# Mutations in a minibinder against bacterial guanine deaminase

A valine on a strand of bacterial guanine deaminase lay at the heart of this site, surrounded by side chains from a helical, 64-residue minibinder. Other hydrophobic residues followed it along the strand, and charged and polar groups bordered the patch.

Target sequence: MNFMDEAISESAKNLETGHGGPFGTVVVKDGVIVGRGHNEVLKNNDPTCHGEIQAIRDACRNLGTYDLSGCELYTSAEPCPMCLSAIIWANIKTVYYGNSAKDAAAIGFRDDFIYDFIKRGCADEDTLALRQMGREEAIKIFEQYKEKNMTIY

Starting binder: SPLAETPAERAEVYRQLRVVKGQIKRLWRELEAARGAGDDARAARTRRELQAAFREQFRLEEML

In silico complex, binder last:
């Protein structure tokens, strides 16, 4: 089975549905597609509903776990920083992608400014103002979590 | 796959989803057993059955 062809097939669904940009993804465990998704940002009014996010959620639901260790991800375009982070959080160690970020930018889906923001220490307030407040109260919840010896993941 | 538009049609899709999800759980255990026994032919057959079951699950979900 060609898993990249399946990811591309997912991306092509949006040409008919209009659910979001032309991006599709599959998650593979032990040579089996266990999750799939395509961009549904427009359908769901949800800027996080990228194909990678959808496929990870689907795989986790189908496997009954948040931990996708040993899985591979095949996606029709190079993941943006949001999706890269989600893939890392899922413990996926290998990603295969089709179109580059440059290819996506050429049709209007750019993510270079997100990479630039992160590379510069998340300090550019024209992009996003990060401000700390309420730490004295917020840290008490972390202390209680640690005292209760609760799960770290 | 055509959408399930009536309550009765959707109820039937949910019933079929329950059946296929049960099959998938059984097939995962069979795959682990085949791998543990070093039975490559059984593992390969079980992988094909498991992929077919997931494909059916995905088809059913698209009807909702």
């Amino acid at each position: 089975m060609n898993f990249m062809d399946e990811a591309i097939s997912e991306s092509a669904k949006n040409l008919e549905t209009g659910h979001g940009g032309p991006f599709g993804t599959v998650v593979v465990k032990d040579g089996v597609i266990v999750g799939r998704g395509h961009n549904e940002v427009l359908k769901n009014n949800d800027p996080t509903c990228h194909g990678e996010i959808q496929a990870i959620r689907d795989a986790c639901r189908n496997l009954g776990t948040y931990d996708l260790s040993g899985c591979e991800l095949y996606t029709s375009a190079e993941p943006c920083p949001m999706c890269l982070s989600a893939i890392i959080w899922a413990n996926i160690k290998t990603v295969y992608y089709g179109n580059s970020a440059k290819d996506a930018a050429a049709i209007g889906f750019r993510d270079d400014f997100i990479y630039d923001f992160i590379k510069r220490g998340c300090a550019d307030e024209d992009t996003l103002a990060l401000r700390q407040m309420g730490r004295e109260e917020a840290i008490k919840i972390f202390e209680q979590y640690k005292e209760k010896n609760m799960t770290i993941y | 796959s055509p959408l399930a538009e009536t309550p009765a049609e959707r109820a039937e899709v949910y019933r079929q989803l329950r059946v296929v999800k049960g099959q998938i759980k059984r097939l995962w255990r069979e795959l682990e057993a085949a791998r543990g026994a070093g039975d490559d032919a059984r593992a390969a057959r079980t992988r094909r059955e498991l992929q077919a079951a997931f494909r059916e699950q995905f088809r059913l979900e698209e009807m909702l």

All structures and outcomes were computed, not measured, with each mutation judged by how a predictive model rated the interface before and after it. Every round began from the best design so far.

## Round 1: p.Trp28Tyr

Trp28, in the binder's first helix, rested against target Lys29, Val34 and Leu63. Its replacement by tyrosine was predicted to be deleterious. The smaller ring reached only Leu63, and binder Arg47 lost its hydrogen bond to the backbone of target Asp30. The broad indole probably helped seat both helices.

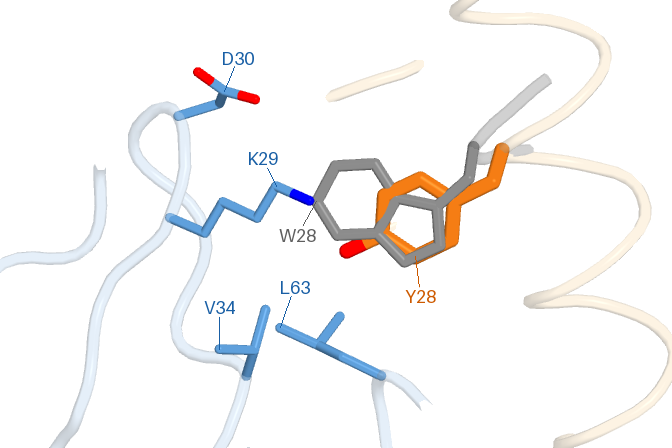
Close-up of p.Trp28Tyr, with the old side chain gray, the new one orange, and target Lys29, Asp30, Val34 and Leu63 blue. Throughout, dashed lines are the polar contacts of just the one model drawn; the text counts only contacts that most of the models share.

## Round 2: p.Phe58Glu

Glutamate replaced Phe58 of the binder's second helix, which covered the target from Ile33 to Arg36. The variant was predicted to bind far worse. The model could no longer place the binder reliably, perhaps because a carboxylate was ill suited to this largely nonpolar stretch.

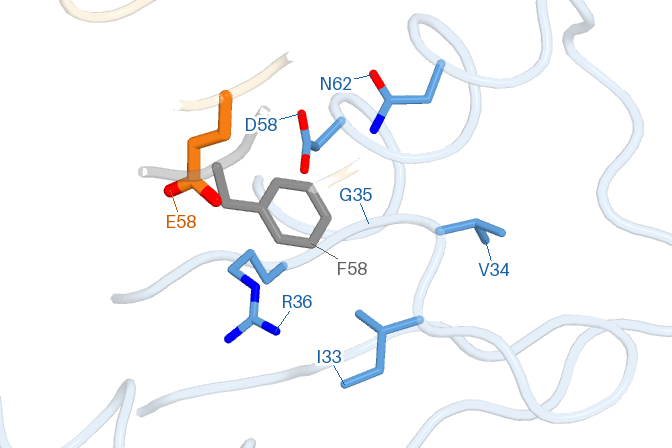
The p.Phe58Glu mutation beside target Ile33, Val34, Gly35 and Arg36.

## Round 3: p.Glu61Asp

Binder Glu61 formed a salt bridge with target Arg36 while lying near the negative charge of target Asp58. Shortening it to aspartate gave an inferior design by the score. The bridge disappeared but the like charge remained close, which suggested that attraction had been lost without relief from repulsion.

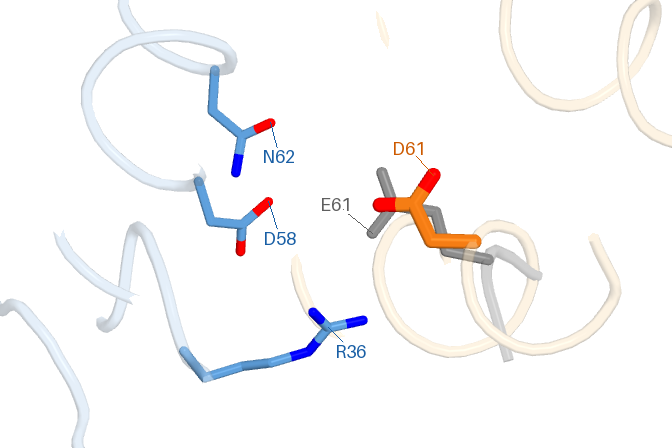
Target Arg36, Asp58 and Asn62 around p.Glu61Asp.

## Round 4: p.Gln57Ser

Gln57, in the binder's second helix, hydrogen-bonded to target Asn62. With serine there, the design was less likely to bind, by the model. Serine made no lasting contact with the target, its hydroxyl presumably falling short of Asn62.

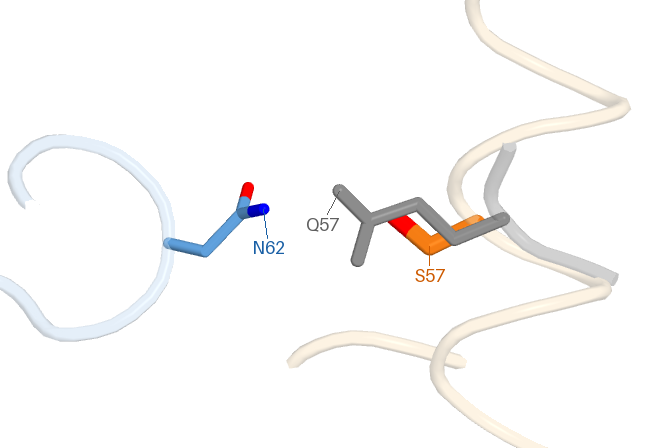
Close-up of p.Gln57Ser with target Asn62.

## Round 5: p.Phe58Thr

Binder Phe58, lying across target Ile33 to Arg36, was changed to threonine. This was predicted to be strongly deleterious, and no dependable binding arrangement emerged. Since an uncharged residue fared as poorly as glutamate, loss of the large aromatic surface was the likely common cause.

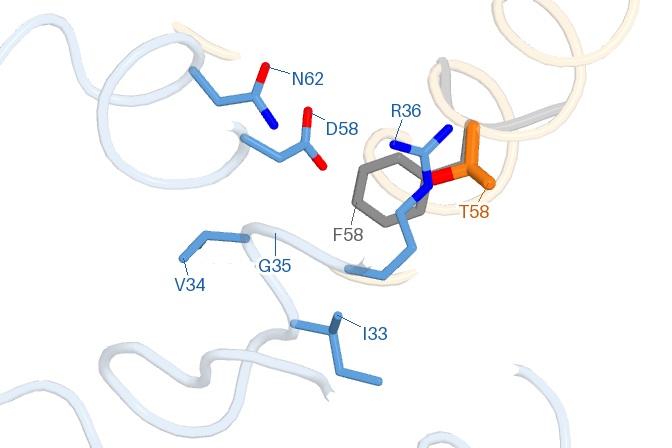
The p.Phe58Thr variant laid onto the earlier design's pose, near target Ile33, Val34, Gly35 and Arg36.

## Round 6: p.Arg35Lys

Lysine replaced Arg35, which formed a salt bridge from the binder's first helix to Asp30 in a target loop. The variant was predicted to bind better and became the best design so far. Lysine made the same bridge, so the contacts did not explain the gain.

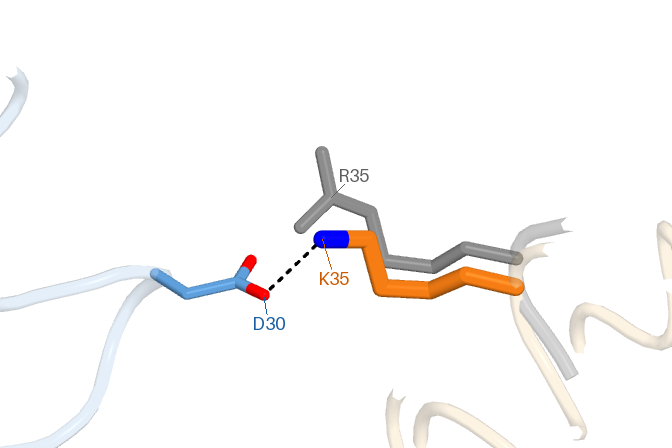
The p.Arg35Lys mutation opposite target Asp30.

## Round 7: p.Gln51Leu

Gln51, in the binder's second helix, touched target Met1, Val32 and Ile33 and hydrogen-bonded to the Ile33 backbone. The leucine variant was far inferior by the score. Its position on the target became uncertain, possibly because leucine could not supply the hydrogen bond that aligned helix and strand.

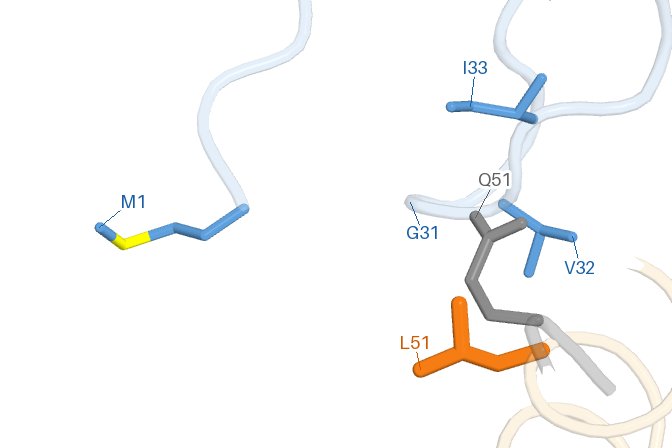
Target Met1, Val32 and Ile33 around p.Gln51Leu.

## Round 8: p.Phe54Tyr

Binder Phe54 lay against target Val32, Val34 and Asn62. Tyrosine was predicted to be neutral here and was not carried forward. It kept the same partners, although binder Trp28 lost touch with target Leu63. The shared ring seemed to matter more than the added hydroxyl.

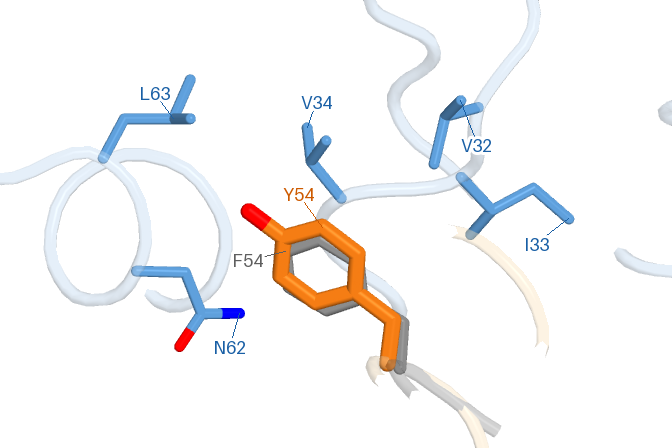
Close-up of p.Phe54Tyr with target Val32, Val34, Asn62 and Leu63.

## Round 9: p.Glu62Asp

Near the binder's C terminus, Glu62 paired with target Lys13 but also approached target Glu10. Aspartate was predicted to be beneficial, and it joined Lys35 in the best design so far. Asp62 bridged both Lys13 and Arg36 of the target and no longer sat near Glu10. The shorter side chain apparently traded a repulsion for an attraction.

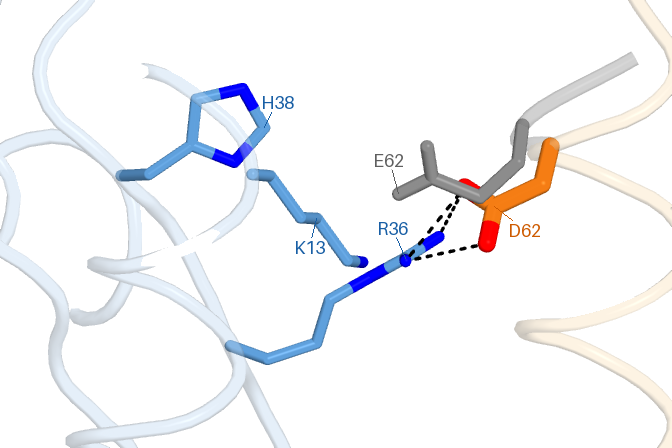
The p.Glu62Asp mutation beside target Lys13, Arg36 and His38.

## Round 10: p.Gln51Ile

Isoleucine replaced binder Gln51, the partner of target Met1, Val32 and the Ile33 backbone. The model rated this variant less likely to bind. Ile51 touched only Val32, while binder Arg47 parted from Val32 and binder Phe58 from target Gly35. As with leucine, a hydrocarbon seemed a poor substitute for the hydrogen-bonding amide.

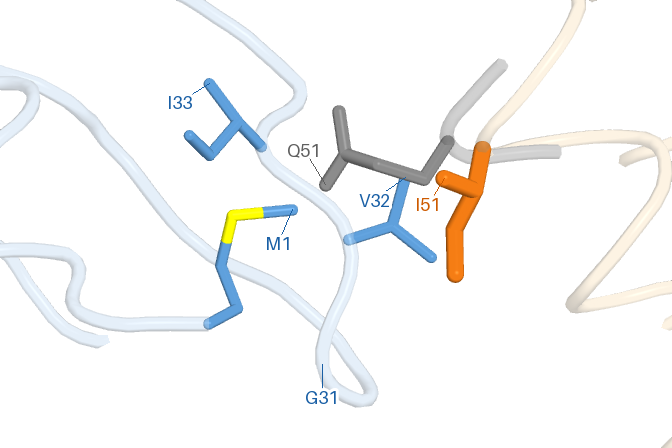
Close-up of p.Gln51Ile with target Met1, Val32 and Ile33.

## Round 11: p.Arg55Phe

Arg55, in the binder's second helix, only grazed target Met1. Phenylalanine in its place was superior by the score and was retained. The ring settled against target Met1, Glu6 and Ile33, probably extending the hydrophobic interface over a surface that the flexible arginine had left mostly uncovered.

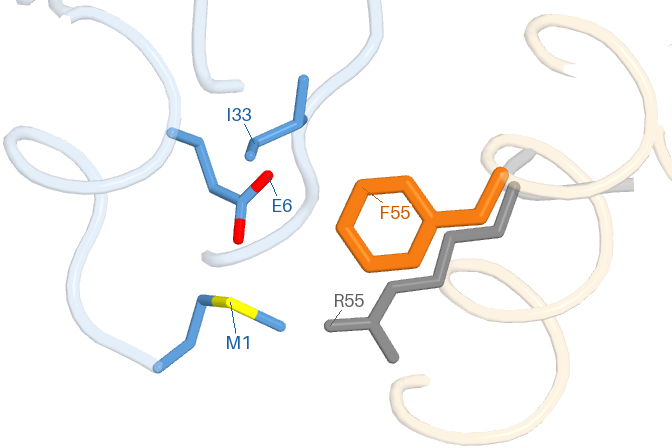
Target Met1, Glu6 and Ile33 around p.Arg55Phe.

## Round 12: p.Phe54Asn

Binder Phe54, in contact with target Val32, Val34 and Asn62, was mutated to asparagine. Predicted binding was much worse. Asn54 merely brushed target Val32 and Ile33. Taken with the tyrosine result, this suggested that the valines needed a large ring over them, which a small amide could not imitate.

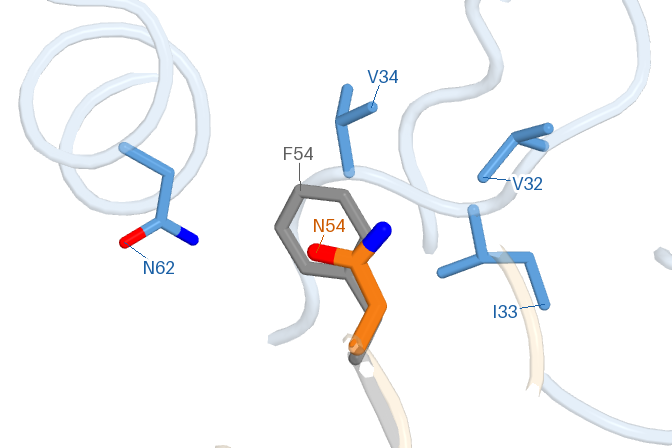
The p.Phe54Asn mutation beside target Val32, Ile33, Val34 and Asn62.

## Round 13: p.Leu50Tyr

Leu50, in the binder's second helix, leaned on target Val32. Changing it to tyrosine was predicted to be highly deleterious. Tyr50 still touched Val32, but binder Trp28 lost its contacts with target Lys29, Val34 and Leu63. The bulkier ring may have crowded the tryptophan out of position.

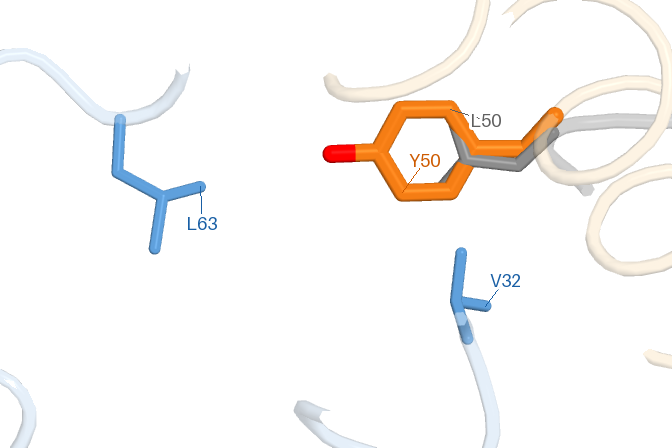
Close-up of p.Leu50Tyr with target Val32 and Leu63.

## Round 14: p.Gln51Phe

Phenylalanine took the place of binder Gln51, which met target Met1 and Val32 and bonded to the Ile33 backbone. By the model, the variant was far less likely to bind, and its placement was unresolved. Leucine, isoleucine and phenylalanine differed in shape but all lacked the amide, pointing to the lost hydrogen bond as a shared cause.

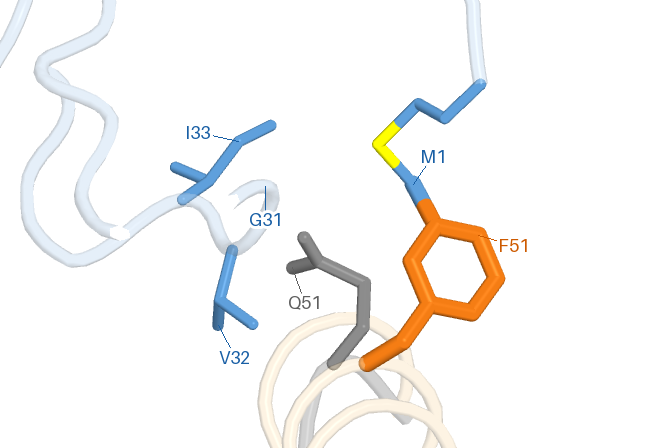
Target Met1, Gly31, Val32 and Ile33 around p.Gln51Phe.

## Round 15: p.Glu61Asp

Binder Glu61, still bridging target Arg36 near target Asp58, was again shortened, now in a design carrying Lys35, Phe55 and Asp62. This time the mutation was predicted to be neutral, and glutamate stayed. Asp61 lost the bridge and remained near Asp58, while binder Phe58 gained contact with target Val34. Binder Asp62 may have cushioned the loss by engaging Arg36 itself, though no variant isolated that effect.

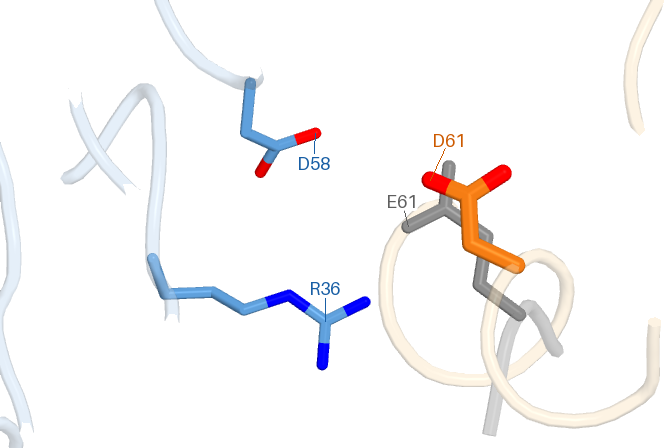
The p.Glu61Asp mutation beside target Arg36 and Asp58.

## Round 16: p.Glu49Lys

Glu49, in the binder's second helix, had no persistent partner on the target. Reversing its charge with lysine left predicted binding essentially unchanged, and the mutation was not kept. Lysine found no partner either, as expected for a position outside the interface.

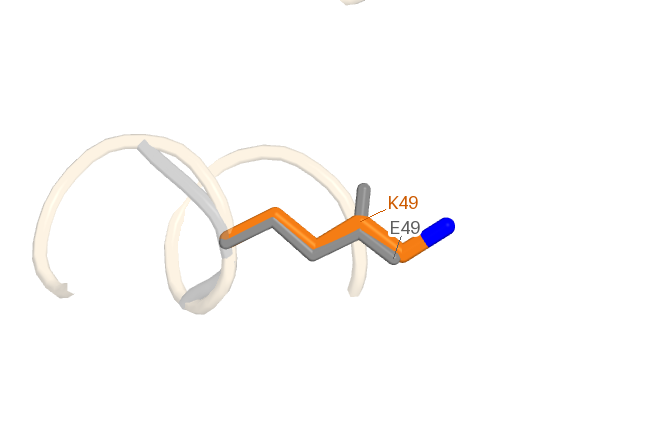
Close-up of p.Glu49Lys, with no target residue near enough to be drawn.

## Round 17: p.Glu61Arg

Arginine replaced binder Glu61, which lay near both Arg36 and Asp58 of the target. The design was predicted to bind worse. The new arginine bridged Asp58 and hydrogen-bonded to target Asn62, but it also pressed against the target's own Arg61. That repulsion, with the loss of the bridges from binder Glu61 to target Arg36 and binder Asp62 to target Lys13, probably outweighed the gains.

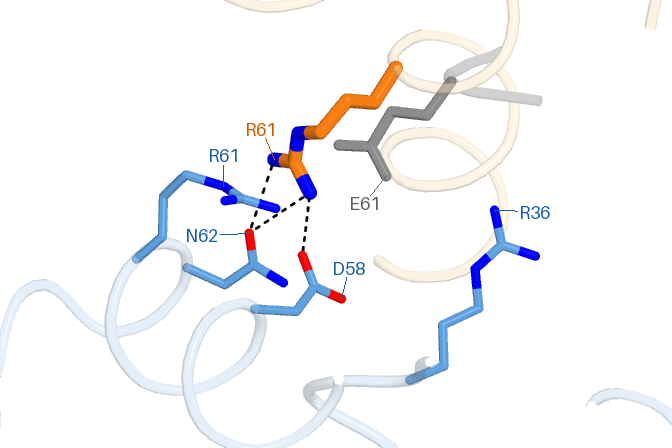
Target Arg36, Asp58, Arg61 and Asn62 around p.Glu61Arg.

## Round 18: p.Asp62His

Binder Asp62, which formed salt bridges with target Lys13 and Arg36, was changed to histidine. By the score, the result was greatly inferior. His62 made only glancing contact with those residues, and target Arg36 also lost its bridge to binder Glu61 and its backbone hydrogen bond with binder Phe58. A negative charge here seemed to hold this end of the helix against the target.

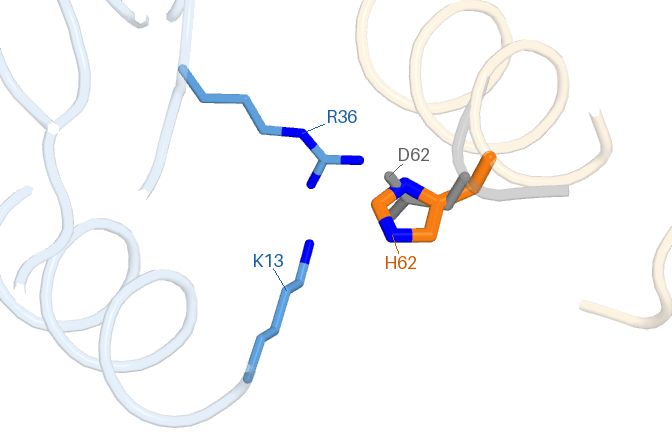
Close-up of p.Asp62His with target Lys13 and Arg36.

## The design carrying p.Arg35Lys, p.Arg55Phe and p.Glu62Asp

The best design overall combined these mutations. It had a confidently modelled interface and was predicted to bind far better than the starting binder.

Final binder: SPLAETPAERAEVYRQLRVVKGQIKRLWRELEAAKGAGDDARAARTRRELQAAFFEQFRLEDML

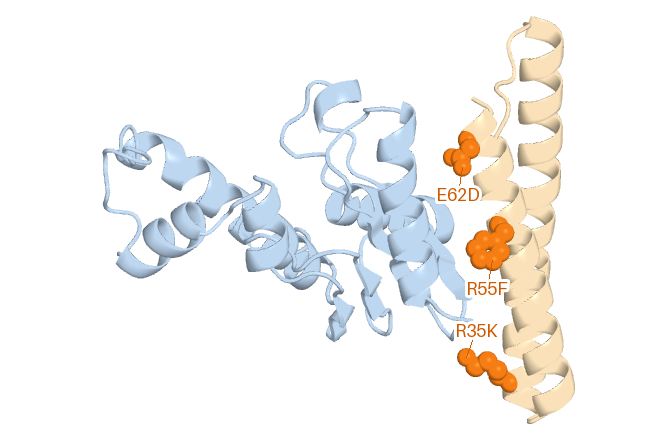
The whole final complex, with the target pale blue, the binder pale orange, and the side chains changed by p.Arg35Lys, p.Arg55Phe and p.Glu62Asp as orange spheres.

## What the target wanted from a binder

The predictions favored broad nonpolar cover over target Val32, Ile33, Val34 and their neighbours. On the binder, that meant tryptophan at 28, leucine at 50, phenylalanine or tyrosine at 54, and phenylalanine at 55 and 58. Hydrogen bonds complemented this packing, with binder Gln51 reaching the backbone of target Ile33 and binder Gln57 reaching target Asn62. Binder Arg47 bonded to the backbone of target Asp30 but was never varied.

At the charged border, the model preferred lysine at binder position 35, facing target Asp30, and aspartate at 62, bridging target Lys13 and Arg36. Glutamate suited binder position 61, although aspartate matched it in the later design, and position 49 tolerated either charge.

The predictions argued against small or polar replacements for the binder's rings at 54 and 58, hydrophobic residues at 51, a bulky ring at 50, smaller side chains at 28 and 57, a positive charge at 61, and removal of the negative charge at 62.